Nanobody variants against a betaproteobacterial dehydratase

Target, a dehydratase from Betaproteobacteria: MTATTPEQSPHIKYWWEDLDIGQTRDLGTISPTREEIIAFASQFDPQPFHLSDEGGKASVFGALSASGWHTCAMAMRLMVTNFLHESSSLGSPGLESLKWTKPVYPGDVLRLQHTITEKRPMSKRPDVGLVRTVWEMFNQHGDKVLHMEGYGMFRLKSPPRSAAARVAAPEGG

Starting nanobody, numbered sequentially along its chain: QLQLVESGGGLVQAGGSMRLSCAASRNIVDYYMGWHRQAPGKQRELVAKIMGTIPIYADSVKGRFTISRDNTKNTVYLQMNSLKVEDTAVYYCAALNKMLGEDYWGQGTQVTVSS

Predicted complex (target, then binder):
């Protein structure tokens, strides 16, 4: 049938067991264009300083700048494309800290990294564990522009026997 | 159960183009869809993956191949341009279920690039 085990390279590289406290990863770079900044803000954060050079010049930012939520979206794209897509991630209950520590401007080259600060199993879901991560984004000058911190949920590769029996999904129909 | 059927493979000269299609038996909106390939004597390798509308590509095909999806037709495509002899392989469509860690694979379609 269509469900087959991969021969030598499983698609999941990072199960809960593979994520250890103190690990740091470089998650690559992303750079917003002027047009992308305006397009995002037009739909989601239409404040003058995110919509035009004129609005930006009139603001305390001094130039067109990206919405902080756009910075979060760019970080999320890097998280997915360089880490989460190969992980057993089941999502997150939220962020416990979010800080926009410097403005982001058109053409900035933004590098994301993460550091794992805590991991623990979930008592009611023994097949799932929590990982607390600090996500930090830096511009081309090494200035921090974004700090996010919170828990993600990840499946265990080798769950306890009783939990594995409970989680078994029905086959077909 | 999700079934995947590839089509569009065959023989093509180097420098040519070819488009592969992968038809899924049901809705694929929630799946990461991908193309992998296996050349004789080599391990199966990722060629391209599309997550929602966001693609990623192996370095060896970046700029030459384009993955896309049409969720209304439950179909995924791989447009292959500027083909090289080294692109010769069996190409497999894959649907990836991160929640269960299970993959669904097609039977594969042969792509042969002749010089």
């Amino acid at each position: 049938m269509t469900a087959t085990t991969p021969e030598q390279s499983p698609h999941i590289k990072y199960w809960w067991e593979d994520l250890d406290i103190g690990q740091t990863r470089d998650l690559g770079t992303i750079s917003p264009t002027r047009e992308e900044i305006i397009a995002f803000a037009s739909q989601f954060d239409p404040q003058p300083f995110h919509l035009s050079d004129e609005g930006g010049k009139a603001s305390v930012f001094g130039a067109l700048s990206a919405s902080g939520w756009h910075t979060c979206a760019m970080a999320m794209r890097l998280m997915v494309t360089n880490f989460l897509h190969e992980s057993s991630s089941l999502g997150s209950p939220g962020l416990e800290s979010l800080k926009w520590t410097k403005p982001v401007y058109p053409g900035d080259v933004l590098r994301l990294q993460h550091t794992i600060t805590e991991k623990r199993p979930m008592s009611k879901r023994p097949d799932v564990g929590l990982v607390r991560t600090v996500w930090e984004m830096f511009n081309q000058h090494g200035d921090k522009v974004l700090h996010m911190e919170g828990y993600g949920m990840f499946r265990l590769k080798s769950p306890p026997r009783s939990a594995a029996a409970r989680v078994a999904a029905p086959e077909g129909g | 159960q999700l079934q995947l059927v590839e089509s569009g493979g065959g023989l093509v000269q180097a420098g040519g183009s070819m488009r592969l299609s992968c038809a899924a038996s049901r809705n694929i909106v929630d799946y990461y869809m991908g193309w992998h390939r296996q050349a004789p004597g080599k391990q199966r390798e990722l060629v391209a993956k599309i997550m929602g509308t966001i693609p990623i590509y192996a370095d060896s095909v970046k700029g030459r191949f384009t993955i896309s999806r049409d969720n209304t037709k439950n179909t995924v495509y791989l447009q292959m341009n500027s083909l090289k002899v080294e692109d010769t392989a069996v190409y497999y469509c894959a649907a990836l279920n991160k929640m269960l860690g299970e993959d669904y694979w097609g039977q594969g379609t042969q792509v042969t690039v002749s010089s």

All structures and binding outcomes here were predicted by modelling rather than measured.

(1) The first candidate changed L to K at position 96, in CDR3, and the modelled interaction became weaker. L96 had rested against target H11, whereas the lysine variant could not be placed reliably. A charged side chain probably suited the histidine ring less well than a nonpolar one. The starting design remained the template for the next candidate.

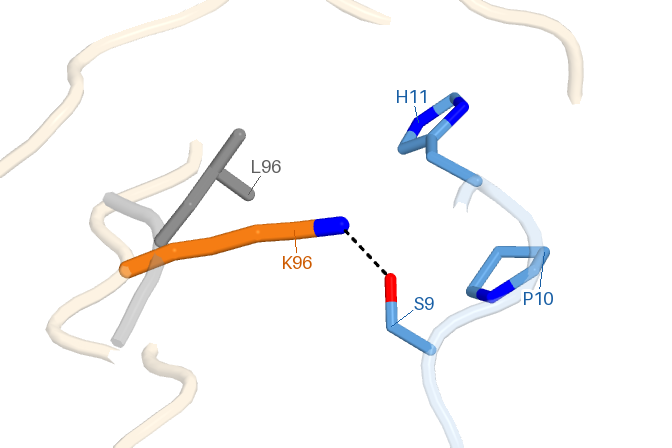
L to K at position 96 near target S9, P10 and H11, with the old side chain gray, the new one orange and target residues blue. Dashes in these pictures mark polar contacts in a single prediction; the discussion ignores those that don't recur across predictions.

(2) Substituting K to Y at position 98, also in CDR3, weakened the modelled interaction. K98 had donated a hydrogen bond to the backbone of target L84. The variant's pose was uncertain, but a rigid ring may have been unable to reach that backbone as the flexible lysine did. The template was kept.

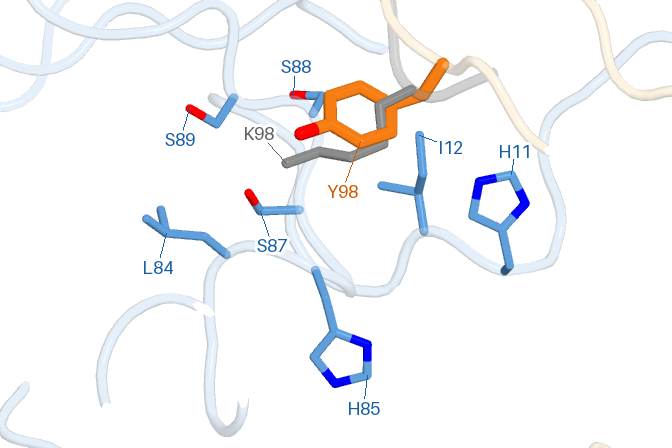
K to Y at position 98, with target L84, H85 and S87.

(3) This candidate combined M to Y at position 51, L to Q at position 96 and K to M at position 98, and its modelled interaction was weaker. In the template, M51 of CDR2 lay against target V80, T81 and H85, while L96 met target H11 and K98 bonded to the target backbone. No dependable pose emerged, and the loss could not be assigned to one substitution. None was carried forward.

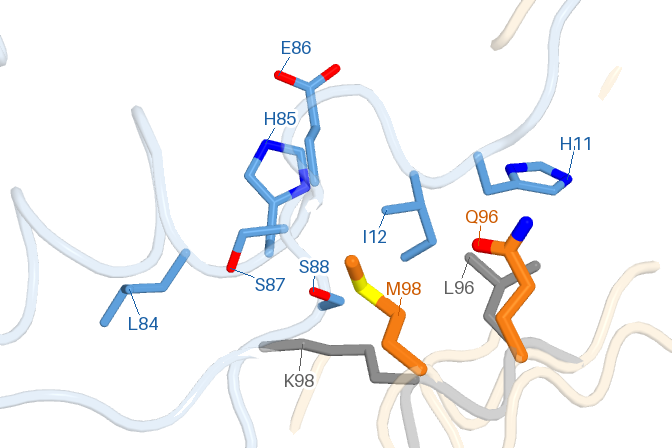
K to M at position 98 and L to Q at position 96, laid onto the template's pose near target H11 and L84.

(4) With G to M at position 101, the modelled interaction grew stronger. The CDR3 glycine had only grazed target I12 and R155, while methionine packed against target W15 and R155. Its long, flexible side chain plausibly filled space that glycine left empty. Binder K98 also gained a hydrogen bond to the backbone of target S87. This candidate became the template.

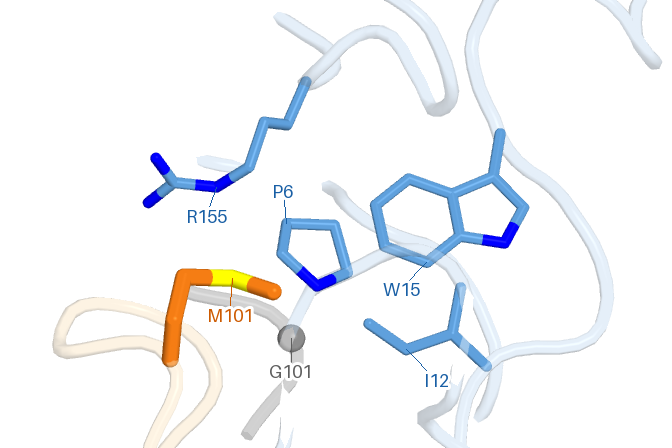
G to M at position 101, among target P6, I12, W15 and R155.

(5) Together, I to Q at position 56, L to T at position 96 and D to T at position 103 made the modelled interaction much weaker. Binder I56 had leaned on target T81 and H85, L96 had touched target H11, and D103 had hydrogen-bonded to target T4. Making two nonpolar contact residues more polar may have been costly, although the variant gave no trustworthy pose to examine. The template was unchanged.

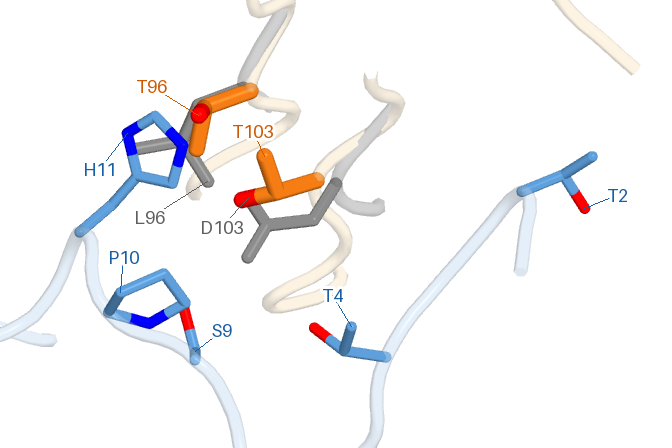
D to T at position 103 and L to T at position 96, laid onto the template's pose near target T4 and H11.

(6) The single substitution I to S at position 56, in CDR2, weakened the modelled interaction sharply and was not retained. The binder's placement became uncertain. Small, polar serine probably could not replace the packing of isoleucine against target T81 and H85, which suggested that position 56 had also contributed to the preceding result.

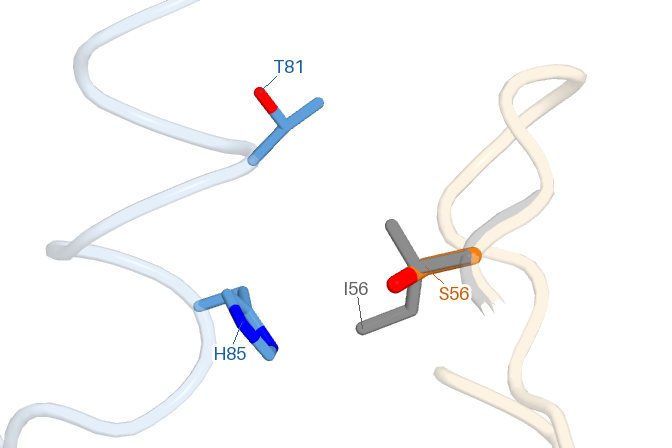
I to S at position 56, laid onto the template's pose beside target T81 and H85.

(7) The next candidate carried K to R at position 49, K to L at position 98 and D to A at position 103, and gave a far weaker modelled interaction. All three original residues had formed hydrogen bonds: K49 with target H85, K98 with the backbone of target L84 and S87, and D103 with target T4. Leucine and alanine side chains cannot form such bonds, which offered a likely explanation, though no reliable pose was obtained. The template stayed in place.

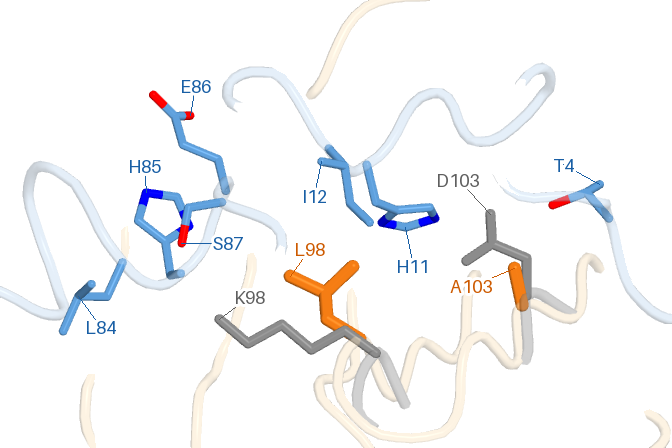
K to L at position 98 and D to A at position 103, laid onto the template's pose near target T4, L84 and S87.

(8) Combining M to I at position 51, T to I at position 53 and L to F at position 96 made the modelled interaction much stronger. F96 reached target I12 as well as H11. I51 kept target H85 but lost T81, and binder position 53 made no persistent contact before or after. Elsewhere, K49 gained packing against target H85, I54 met target T81, and D103 hydrogen-bonded to target H11. The broad aromatic ring was a plausible contributor, but its effect was not isolated. All three substitutions entered the template.

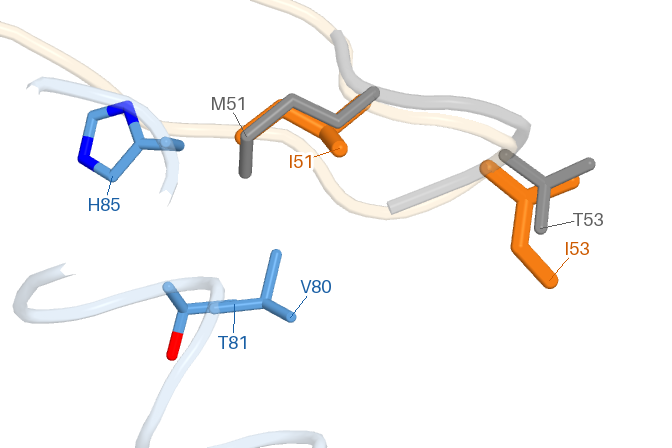
M to I at position 51 and T to I at position 53, with target V80, T81 and H85.

(9) After F to W at position 96, M to Y at position 101 and Y to N at position 104, the modelled interaction was weaker. W96 touched target H11 but not I12, and N104 lost the tyrosine's contact with target T2. Y101 exchanged target I12 for W15 and added a hydrogen bond to target R155. Binder K49 gained a salt bridge with target E86, but I56 left target T81 and H85, and M99 lost its backbone hydrogen bond to target R155. The new polar contacts apparently did not offset the losses, and the template was retained.

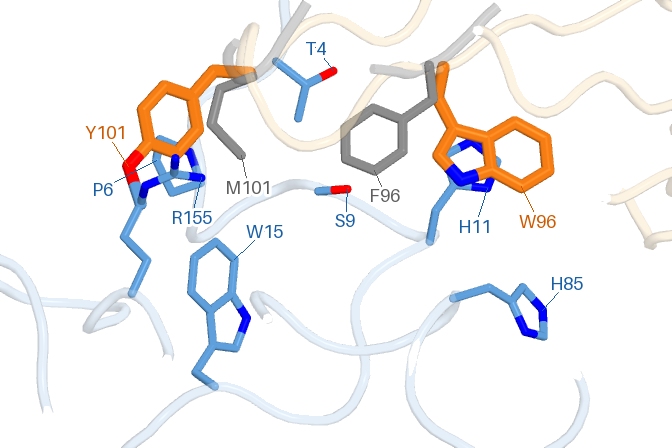
M to Y at position 101 and F to W at position 96, with target H11, W15 and R155.

(10) A candidate with F to L at position 96, M to Q at position 99 and M to G at position 101 showed a much weaker modelled interaction and was set aside. Q99 preserved the contacts of M99 with target L90 and R155. By contrast, L96 no longer reached target I12, and G101 only skimmed the target. Reduced packing at positions 96 and 101 therefore seemed the likelier cause.

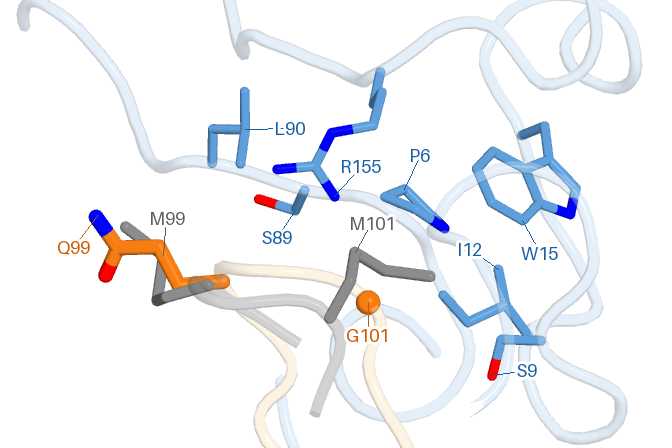
M to G at position 101 and M to Q at position 99, with target I12, L90 and R155.

(11) Changing F to G at position 96, K to I at position 98 and Y to F at position 104 greatly weakened the modelled interaction. The substitutions removed the ring that had covered target H11 and I12, the amine that had bonded to the backbone of target L84 and S87, and the hydroxyl of the tyrosine beside target T2. The first two losses probably mattered most, but the complex could not be modelled with confidence. The template was kept.

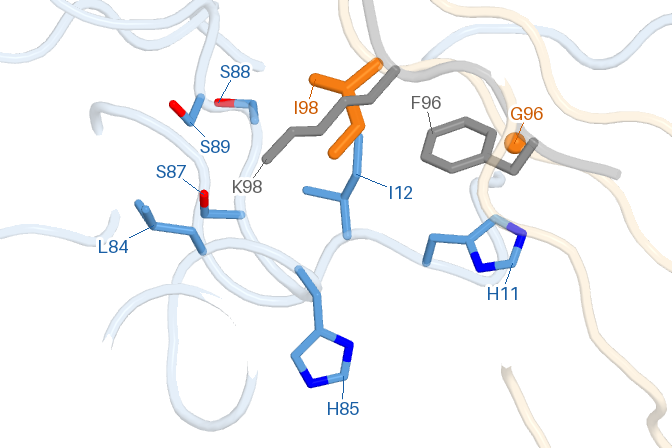
K to I at position 98 and F to G at position 96, with target H11, I12, L84 and S87.

(12) With E to S at position 102, the modelled interaction was essentially unchanged. The glutamate had only brushed target T2, and serine made no lasting contact, so this CDR3 side chain appeared to contribute little. Binder Y104 also lost its contact with target T2 at no evident cost. The template kept E102.

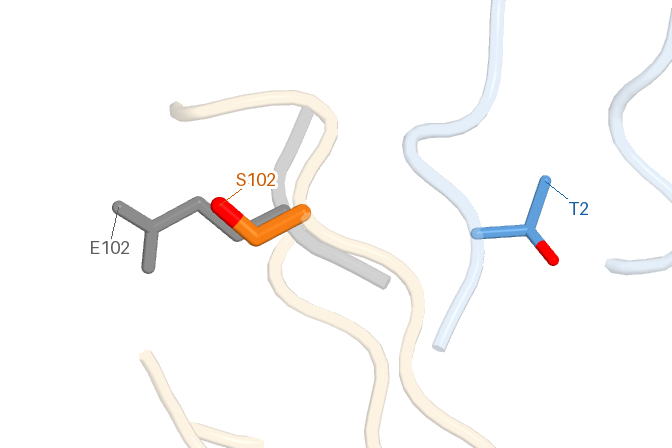
E to S at position 102, with target T2.

(13) The combination of F to L at position 96, L to E at position 100 and M to G at position 101 left the modelled interaction far weaker. Position 100 made only marginal contact with target R155 as either residue. L96 lost target I12, and G101 had no consistent partner. These two substitutions were shared with candidate 10, again suggesting that lost packing was responsible. The template did not change.

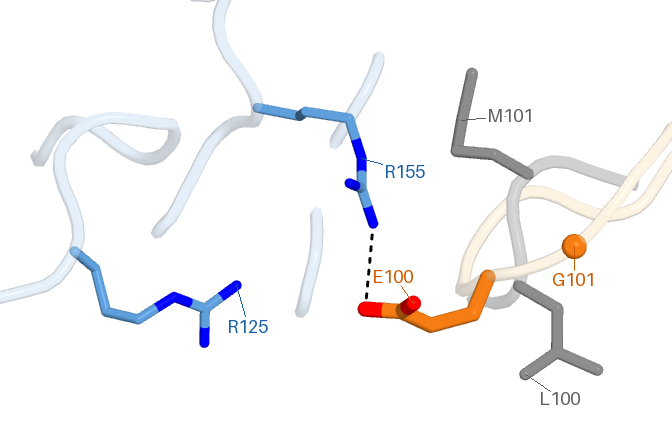
M to G at position 101 and L to E at position 100 near target R125 and R155, with the template laid onto the candidate's pose.

(14) When V to I at position 29 and D to G at position 30 accompanied M to A at position 101, the modelled interaction became much weaker. Neither CDR1 position engaged the target steadily before or after. A101 made only glancing contact with target I12 and R155, where methionine had packed, and D103 lost its hydrogen bond to target H11. Alanine was probably too short, although an indirect effect of CDR1 could not be excluded. The candidate was not adopted.

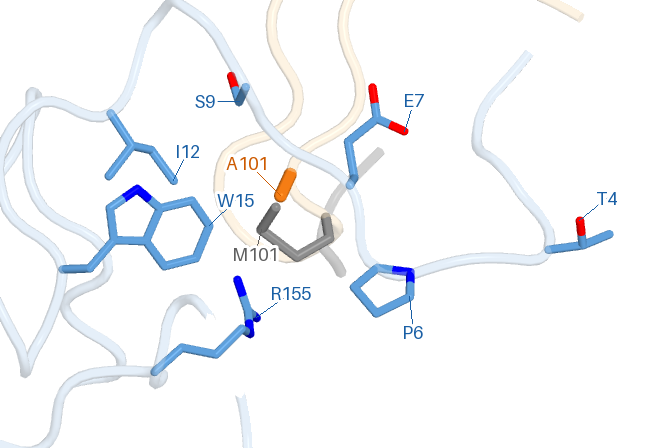
M to A at position 101, with target S9, I12 and R155.

(15) Introducing I to M at position 51, A to N at position 94 and F to W at position 96 strengthened the modelled interaction. M51 regained target T81 alongside H85, while binder I54 lost its contact with that threonine. Position 94 stayed at the fringe of target H11. W96 covered both target H11 and I12, as phenylalanine had and as tryptophan in candidate 9 had not. The contacts did not establish which substitution produced the gain. This candidate became the template.

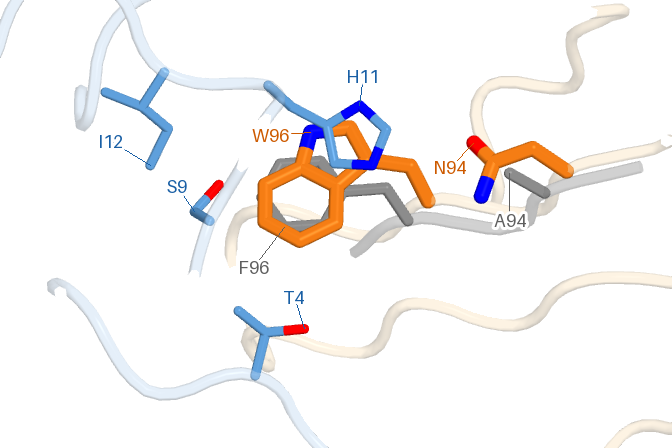
F to W at position 96 and A to N at position 94, with target H11 and I12.

(16) The substitution M to S at position 101 gave a weaker modelled interaction and was not kept. In the template, M101 packed against target P6, I12 and R155, and its backbone hydrogen-bonded to that of target T4. Serine retained only a faint contact with target R155, and binder M99 lost its backbone hydrogen bond to that arginine. This supported the inference that the site favored a long nonpolar side chain.

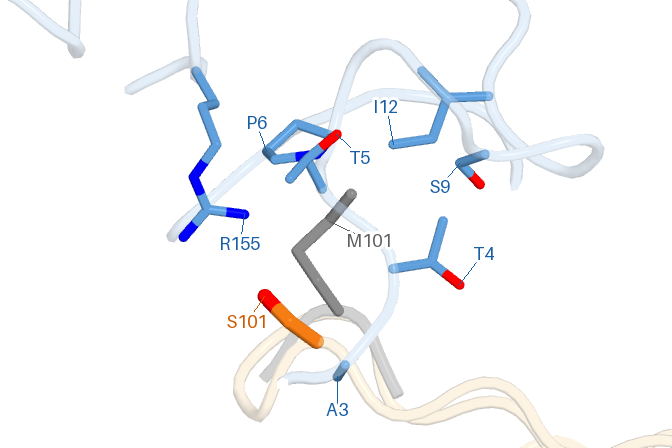
M to S at position 101, with target T4, P6, I12 and R155.

Candidate 15 ranked highest in the series, with a modelled interaction much stronger than that of the starting design. It differed from the start by T to I at position 53, A to N at position 94, L to W at position 96 and G to M at position 101.

Final nanobody: QLQLVESGGGLVQAGGSMRLSCAASRNIVDYYMGWHRQAPGKQRELVAKIMGIIPIYADSVKGRFTISRDNTKNTVYLQMNSLKVEDTAVYYCNAWNKMLMEDYWGQGTQVTVSS

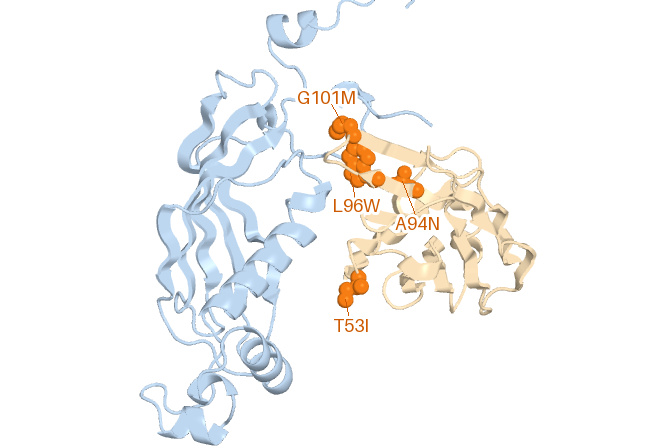
The final complex, with the target pale blue, the binder pale orange and side chains that differ from the start as orange spheres.

Against this target, the predictions favored large, mostly nonpolar side chains at two CDR3 positions: an aromatic ring at 96, over target H11 and I12, and methionine at 101, against target P6, I12 and R155. Single substitutions supported the methionine, whereas the aromatic residues always arrived with other changes, leaving the choice between F and W open. Around this core, the favored design kept hydrogen bonds from K98 to the backbone of target L84, from D103 to target H11, and from the backbone of M99 to target R155. The M99 side chain lay against target L90.

A second patch centered on target H85, which hydrogen-bonded to binder K49 and packed against binder Y32 and M51, while I54 met target R77. The predictions also favored keeping isoleucine at position 56, although it was not among the final design's steady contacts. Position 102 tolerated serine. The changes to avoid, according to the models, were small residues at 101, charged, polar or very small residues at 96, polar residues at 56, and replacement of the lysine at 98.